Editing a minibinder against riboflavin synthase

The binder covers a surface of bacterial riboflavin synthase made of a helix with a largely hydrophobic face and an adjoining patch of strands and loops. All structures and binding outcomes here are computed from models of the two proteins together, and none is measured.

Target sequence: MFTGIVQTTAQVREIRDEGQLRRLTLQVPPTNLRALERGASIAINGVCLTATEFDSAAGWVSFDVIFETLDKTNLGKLTTGDKVNLERSLTFGSEIGGHIVSGHIQTTATLTKLVREQHNVSMALSLDKSWLPYILAKGYIGIEGCSLTVGEVTDSGFNLYLIPETLAITTLGDKREGDVLNIELDQQTLTIIKTVERVMAQRFAAVCADNNVVAN

Starting binder, 69 residues: NLEEEYEELKEEDEELNAKLMELLAEFLKNLDEYEKNPDAYREIMKEFREILREIREVRQKIIEVIRKQ

Backbone model:
Amino acid sequence: MFTGIVQTTAQVREIRDEGQLRRLTLQVPPTNLRALERGASIAINGVCLTATEFDSAAGWVSFDVIFETLDKTNLGKLTTGDKVNLERSLTFGSEIGGHIVSGHIQTTATLTKLVREQHNVSMALSLDKSWLPYILAKGYIGIEGCSLTVGEVTDSGFNLYLIPETLAITTLGDKREGDVLNIELDQQTLTIIKTVERVMAQRFAAVCADNNVVAN
Amino acid sequence: NLEEEYEELKEEDEELNAKLMELLAEFLKNLDEYEKNPDAYREIMKEFREILREIREVRQKIIEVIRKQ
């Protein structure tokens, strides 16, 4: 379980691709790996990964990333030297955690407009329109592992307004127009809204079928 | 105090989830009305979205309380 509050940034130290598997090794401040155990969950840019090998004193950790994850997230676009957001799994409050941040990325969005105003940044993000019904204005959304407030929802995406603290402690301060960001939608919102939409679609299909039964 | 705040937020979360389930039951019970009235359907969808937003907000506050301990 994750909170969506990034604990540190880490740097890609090494990437080894072996078929449909990517072995990703990150350089991490040693204090952030304290008491790390084999098999621990760590969110990288909001993607829940399992630590396979590590050295807490030397400050590195490795993950095996399967093709589906590389295809659906920006982890497939990483190169050596890139920075990523890191959050270690929260163990307390597991009942609540299943509904906060799961580390399951649904899609990516493209940063289409970035405006810097003295101490703040605003961003416009674009993604497939099919996701827009599940993005709530003034609600929360996971962006690169950060739980952020949604600004306006537009015809092609949504806006974010970032404060200096977020920009300083995450990779969001380094983003540029054209960058691809991982998006985690609220799971409860997805479940409820999709269920309601499915029920109504089935009702329309049933009504159309009944009307078509009329003899020709 | 933090423990009291945590319990109040947990109660709010439970109340909001109960309201969400009641709204879902109302929707399922009255499908004919929503099928025939697009404005009513749009309005109940707004209600679903608002409750979901409120639940998310409460859960973020709970996380903040946990982290202060």

The binder has two helices. From the first, L20, F27 and L31 lie along the target helix, while D32 and E35 form salt bridges with target R203. From the second, Y41, M45, F48 and L52 meet the same target helix, and the stretch from R53 to R67 crosses the strands and loops. Each mutant is built from, and compared with, the parent sequence, meaning the best design so far.

In simulations of the complex, the R49D mutant is predicted to bind far less favorably than the parent sequence. R49, on the binder's second helix, rests against target L136 and hydrogen bonds to the backbone of P133. With aspartate, the binder has no reliable placement. A likely reason is that this short, acidic side chain can neither reach as far nor donate a hydrogen bond to a backbone carbonyl.

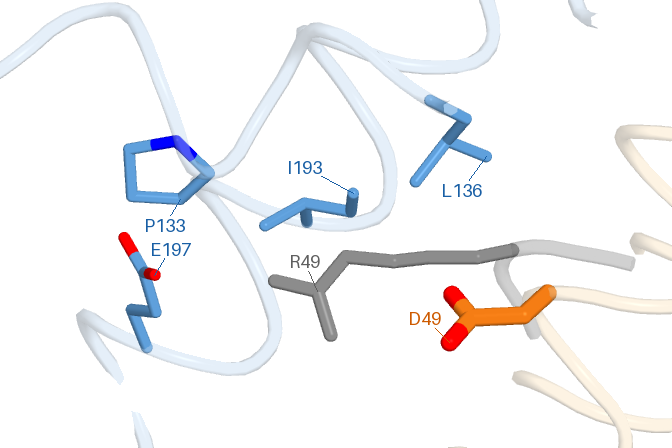
R49D near target P133, L136, I193 and E197, with the old side chain gray, the new one orange and target residues blue. Throughout, dashed lines are the polar contacts of just the one model drawn; some don't hold up in repeat predictions, and the text doesn't count them.

The predicted outcome of L52M is a large loss of binding. Binder L52 sits midway along the second helix, against target Q188, T189, I192 and I193. Methionine is also hydrophobic, yet the modelled complex becomes uncertain. This suggests that the site depends on the compact, branched shape of leucine, which a longer and more flexible chain does not reproduce.

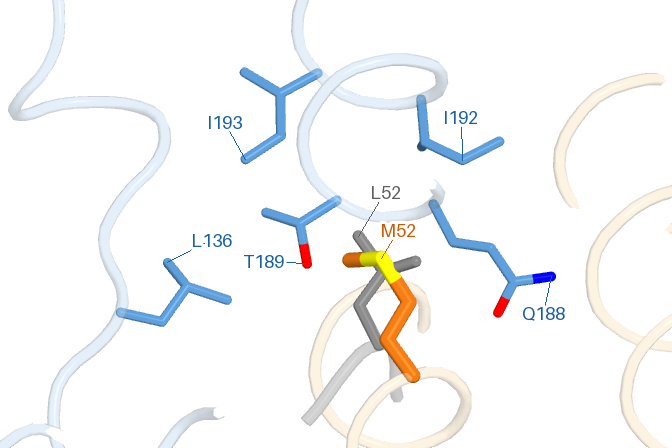
L52M beside target Q188, T189, I192 and I193.

If Y34F/R53K is introduced, binding is predicted to weaken sharply. Binder Y34, on the first helix, only grazes target M200, while R53, on the second, lies against target K138 and G139. Both edits look conservative, removing a hydroxyl and exchanging one positive group for another. The mutant yields no dependable structure, however, and neither edit can be blamed alone.

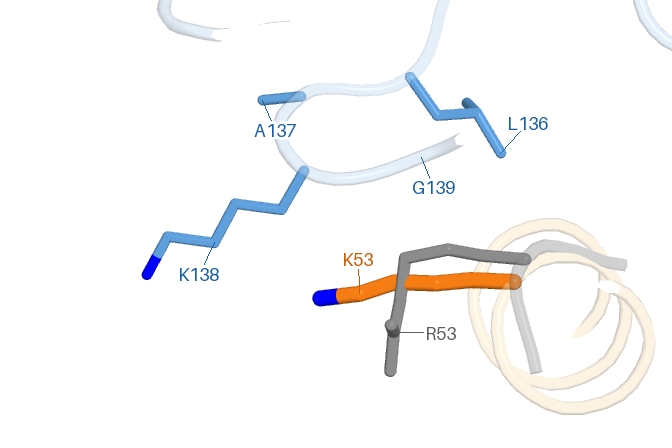
R53K with target L136, A137, K138 and G139.

The model says L52R greatly weakens the interface. The edit puts a long, charged side chain where leucine meets target I192 and I193, and no clear binding arrangement emerges. Burying a charge is probably costly, but since methionine also fares badly, the loss of leucine's fit may be the common cause.

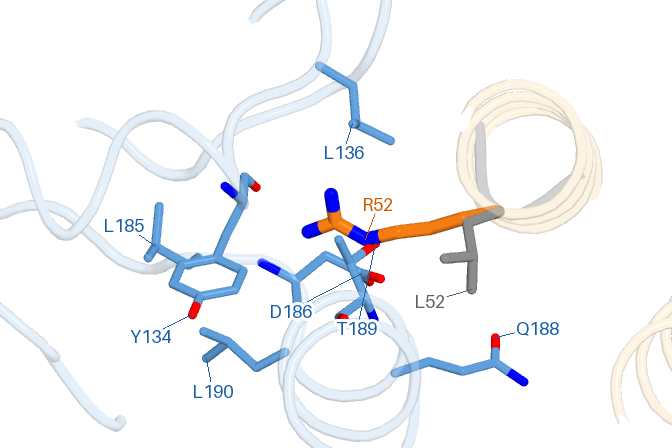
L52R laid onto the parent's pose, near target L136, D186, Q188 and T189.

One would expect the I66M mutant to bind more weakly than the parent sequence. Position 66, near the end of the binder's second helix, makes no lasting contact with the target as either residue. Elsewhere, binder E35 gains packing against target R203, and binder R49 loses its hydrogen bond to the backbone of target P133. The effect may be indirect, as local contacts do not explain it.

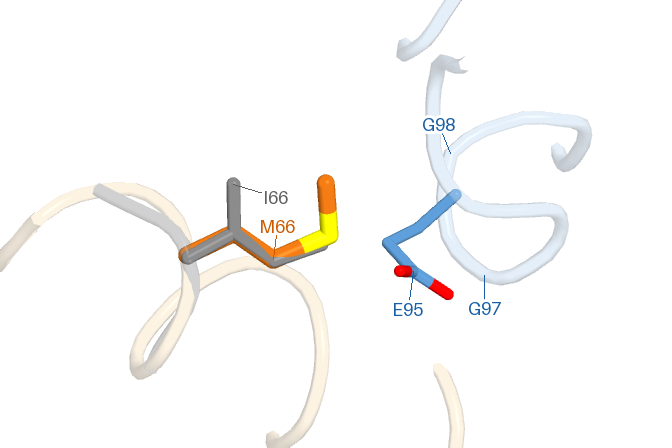
I66M near target E95, G97 and G98, with the parent laid onto the mutant's pose.

Simulated with the target, the D32Q/L52Q mutant is predicted to bind much less favorably than the parent sequence. The first edit removes the charge that pairs with target R203, and the second brings a polar amide to target I192 and I193. The new contacts cannot be assigned with confidence. The other results at binder position 52 make L52Q a plausible cause, though D32Q may contribute.

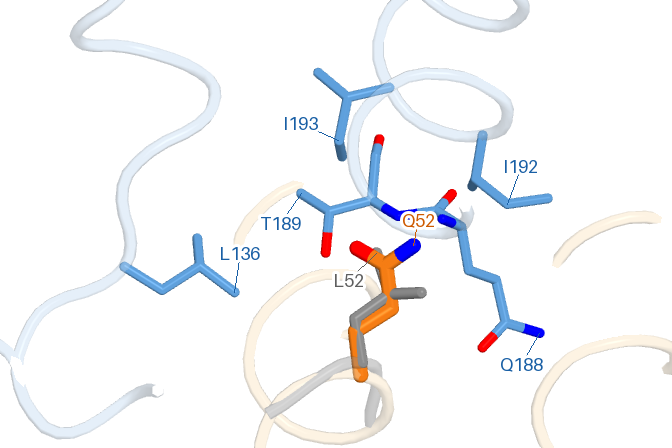
L52Q laid onto the parent's pose, with target Q188, T189, I192 and I193.

The computed outcome of R59K is a gain in binding. On the binder's second helix, R59 leans on target loop residue I100, whereas lysine only brushes target Q188. Lysine keeps the positive charge on a smaller end group, which may be easier to accommodate, but the contacts offer no clear explanation. R59K is carried forward into the parent sequence.

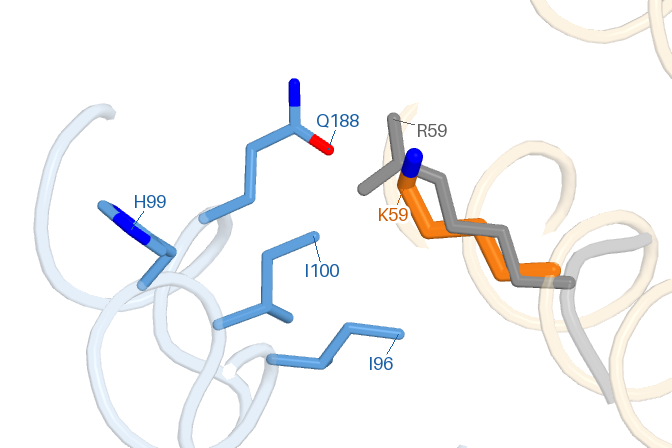
R59K among target I96, H99, I100 and Q188.

If F48W/R67M is introduced, modelled binding falls steeply. Both positions are on the binder's second helix, where F48 presses against target I192 and V196, and R67 reaches target I5. The model cannot place this mutant reliably. Tryptophan may be too bulky for the space that phenylalanine fills, but its effect cannot be separated from that of R67M.

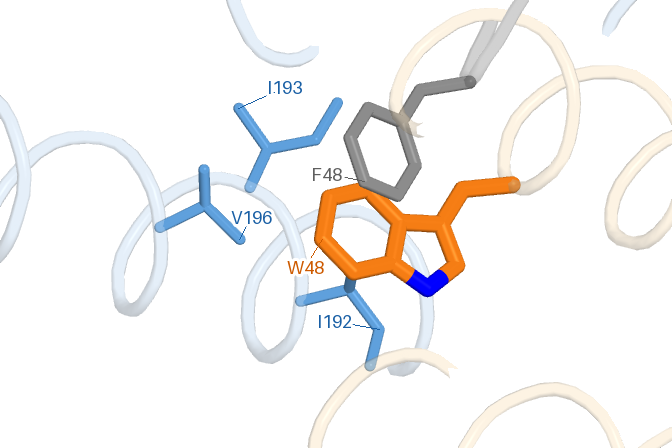
F48W facing target I192, I193 and V196.

According to the model, L20G severely weakens the interface. L20, on the binder's first helix, covers target Q188 and I192, and without it the binder's position is poorly defined. Glycine offers no side chain for packing and also tends to destabilize helices, so the edit may cost both a contact and the structure supporting it.

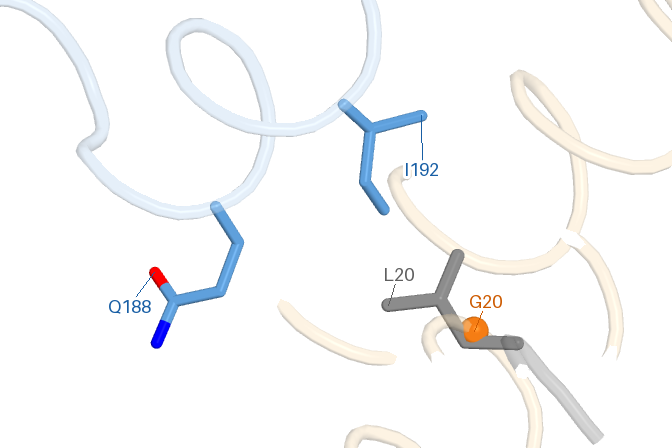
L20G opposite target Q188 and I192.

One would expect E35D/F48K to bind far more weakly than the parent sequence. E35D shortens the binder side chain that forms a salt bridge with target R203, while F48K replaces an aromatic ring with a charged chain beside target I192 and V196. No trustworthy complex results. Both mutants that alter F48 fare badly, hinting that phenylalanine suits this hydrophobic spot, although each carries a second edit.

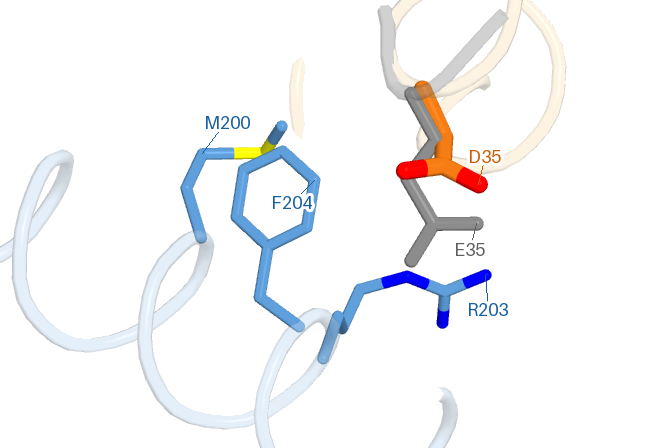
E35D laid onto the parent's pose, near target M200, R203 and F204.

In simulations, the Y41F mutant is predicted to bind less favorably than the parent sequence. Early in the binder's second helix, either ring lies against target V196 and M200, and the mutant also gains packing between binder R56 and target D186. These contacts do not account for the loss. The tyrosine hydroxyl appears to be useful even without an identified hydrogen bond to the target.

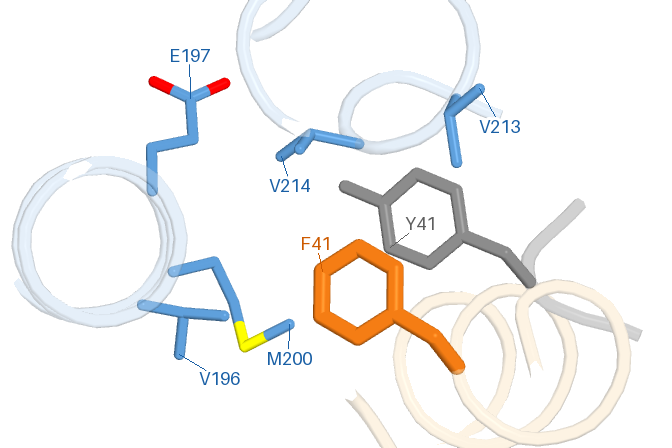
Y41F with target V196, E197 and M200.

The predicted result of F27L is a large loss of binding. From the binder's first helix, F27 spans target V196, V199 and M200. Leucine keeps the hydrophobic character, but the binder no longer settles into a convincing position. The smaller side chain probably cannot cover this patch as the broad aromatic ring does.

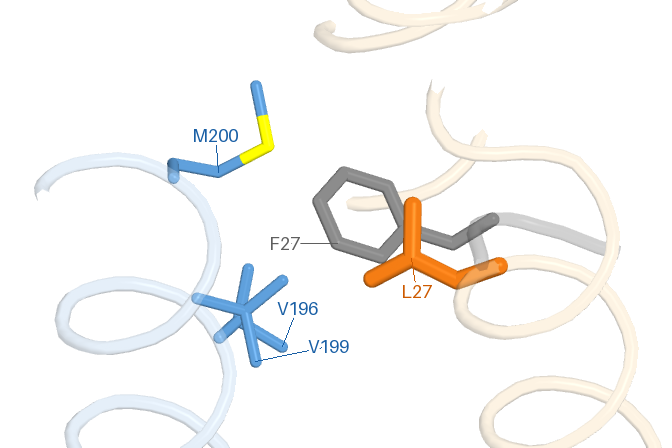
F27L against target V196, V199 and M200.

If E35Q is introduced, binding is expected to stay about the same. The salt bridge from binder E35 to target R203 becomes a hydrogen bond from glutamine, which has a similar length but no charge. A neutral polar partner therefore seems sufficient here, perhaps because binder D32 still offers a negative charge nearby. The parent sequence keeps E35.

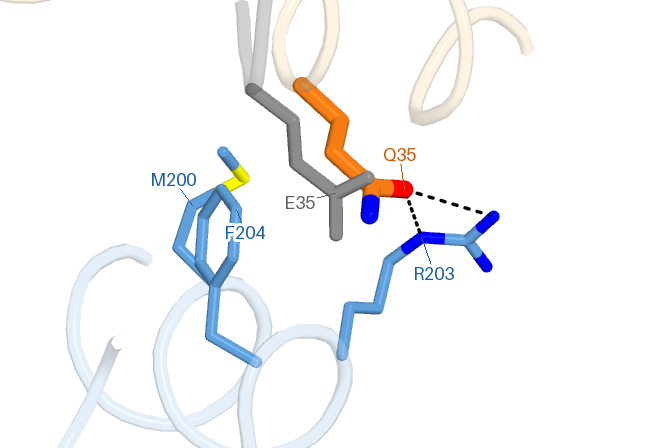
E35Q beside target M200, R203 and F204.

The model says N17Q/R53V strengthens the interface. On the binder's first helix, glutamine preserves the hydrogen bond from position 17 to target Q188. On the second, valine touches target K138 as arginine did, so that contact needs no long, charged chain. The differences appear nearby: binder R56 gains packing against target G139 and a hydrogen bond to the backbone of L148, while binder L20 loses contact with target Q188 and binder L52 with target I192 and I193. Removing a positive charge beside a target lysine may help, but neither edit is tested alone. Both join R59K in the parent sequence.

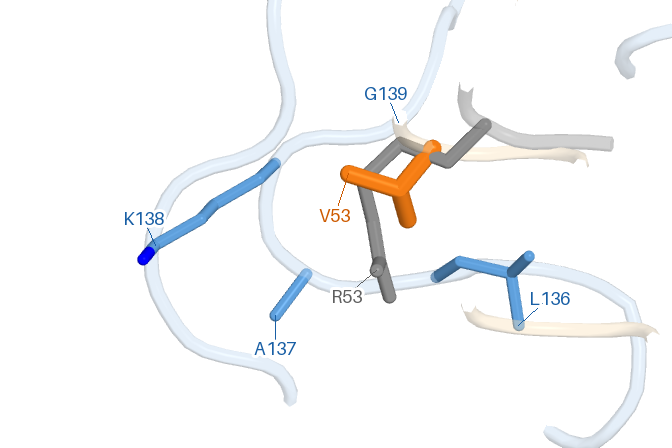
R53V with target L136, A137, K138 and G139.

One would expect the R56Q mutant to bind far more tightly than the parent sequence. In the parent, R56 extends from the second helix to lie against target G139 and Y140, hydrogen bonding to S147, T149 and the backbone of L148. Glutamine instead hydrogen bonds to the backbone of target Y140 and to D186 and T189, and also rests against D186. Meanwhile, binder L20 regains target Q188, and binder L52 regains target I192 and I193. The shorter amide, able to both donate and accept hydrogen bonds, seems to satisfy this polar site while letting the leucines settle against the target helix. R56Q is carried forward.

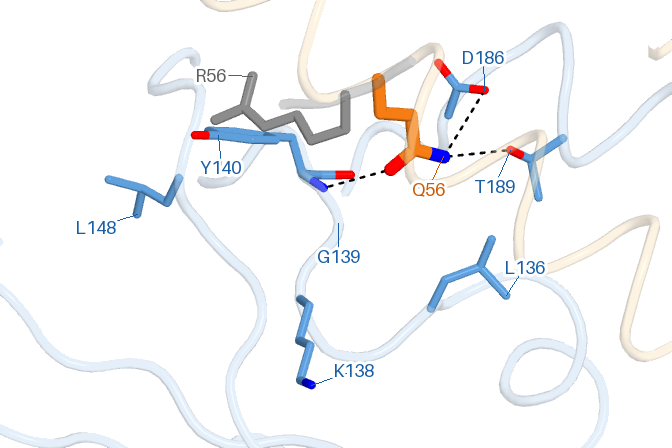
R56Q among target G139, Y140, L148, D186 and T189.

In the simulated complex, L31F/L52M is predicted to bind far less favorably than the parent sequence. At position 31 of the binder's first helix, phenylalanine keeps the contacts with target V199 and R203 and adds M200. Binder M52 keeps target T189, I192 and I193 but trades Q188 for L136, and binder E35 loses its salt bridge to target R203. Touching more residues evidently need not mean a better fit. L52M is unfavorable alone in the starting design and may be so again, while the part played by L31F is unresolved.

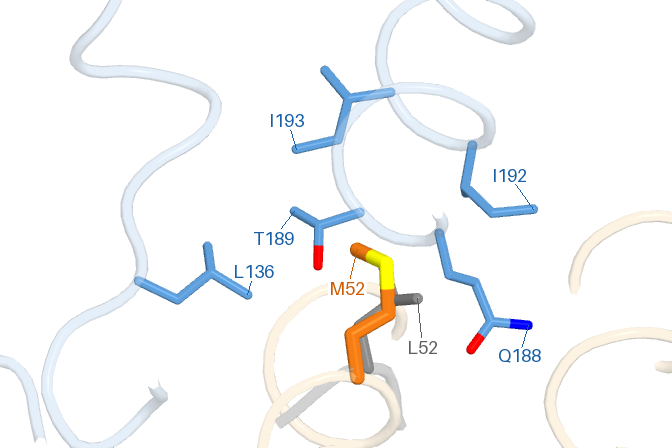
L52M with target L136, Q188, T189, I192 and I193.

The best design overall carries N17Q/R53V/R56Q/R59K. Its interface is modelled with confidence, and it is predicted to bind far better than the starting binder.

Final binder: NLEEEYEELKEEDEELQAKLMELLAEFLKNLDEYEKNPDAYREIMKEFREILVEIQEVKQKIIEVIRKQ

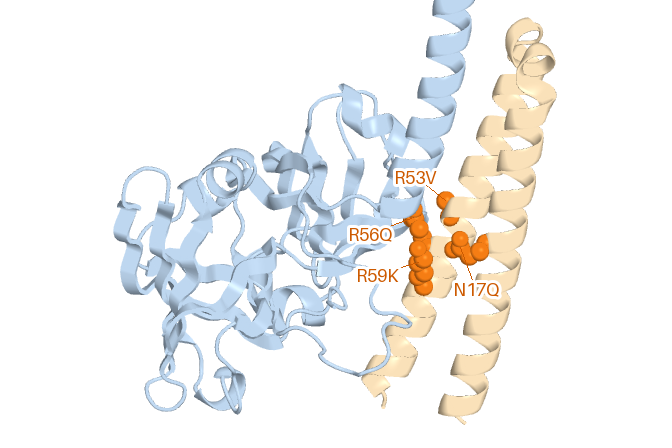
The whole final complex, with the target pale blue, the binder pale orange and the side chains that differ from the start as orange spheres.

Against this target, the predictions favor closely fitted hydrophobic side chains along the target helix from Q188 to M200. On the binder, that means leucine at 20 and 52, phenylalanine at 27, tyrosine at 41 and, on less direct evidence, phenylalanine at 48. Around this core, they favor arginine over aspartate at 49 and polar partners for target R203, with D32 retained and either glutamate or glutamine at 35.

Where the target helix meets the strands and loops, the predictions favor side chains smaller than arginine: above all glutamine at binder position 56, then lysine at 59, and valine at 53 when accompanied by glutamine at 17. They argue against shrinking L20 or F27, removing the hydroxyl of Y41, placing charge in the hydrophobic core, and treating methionine as a safe substitute at 52 or 66.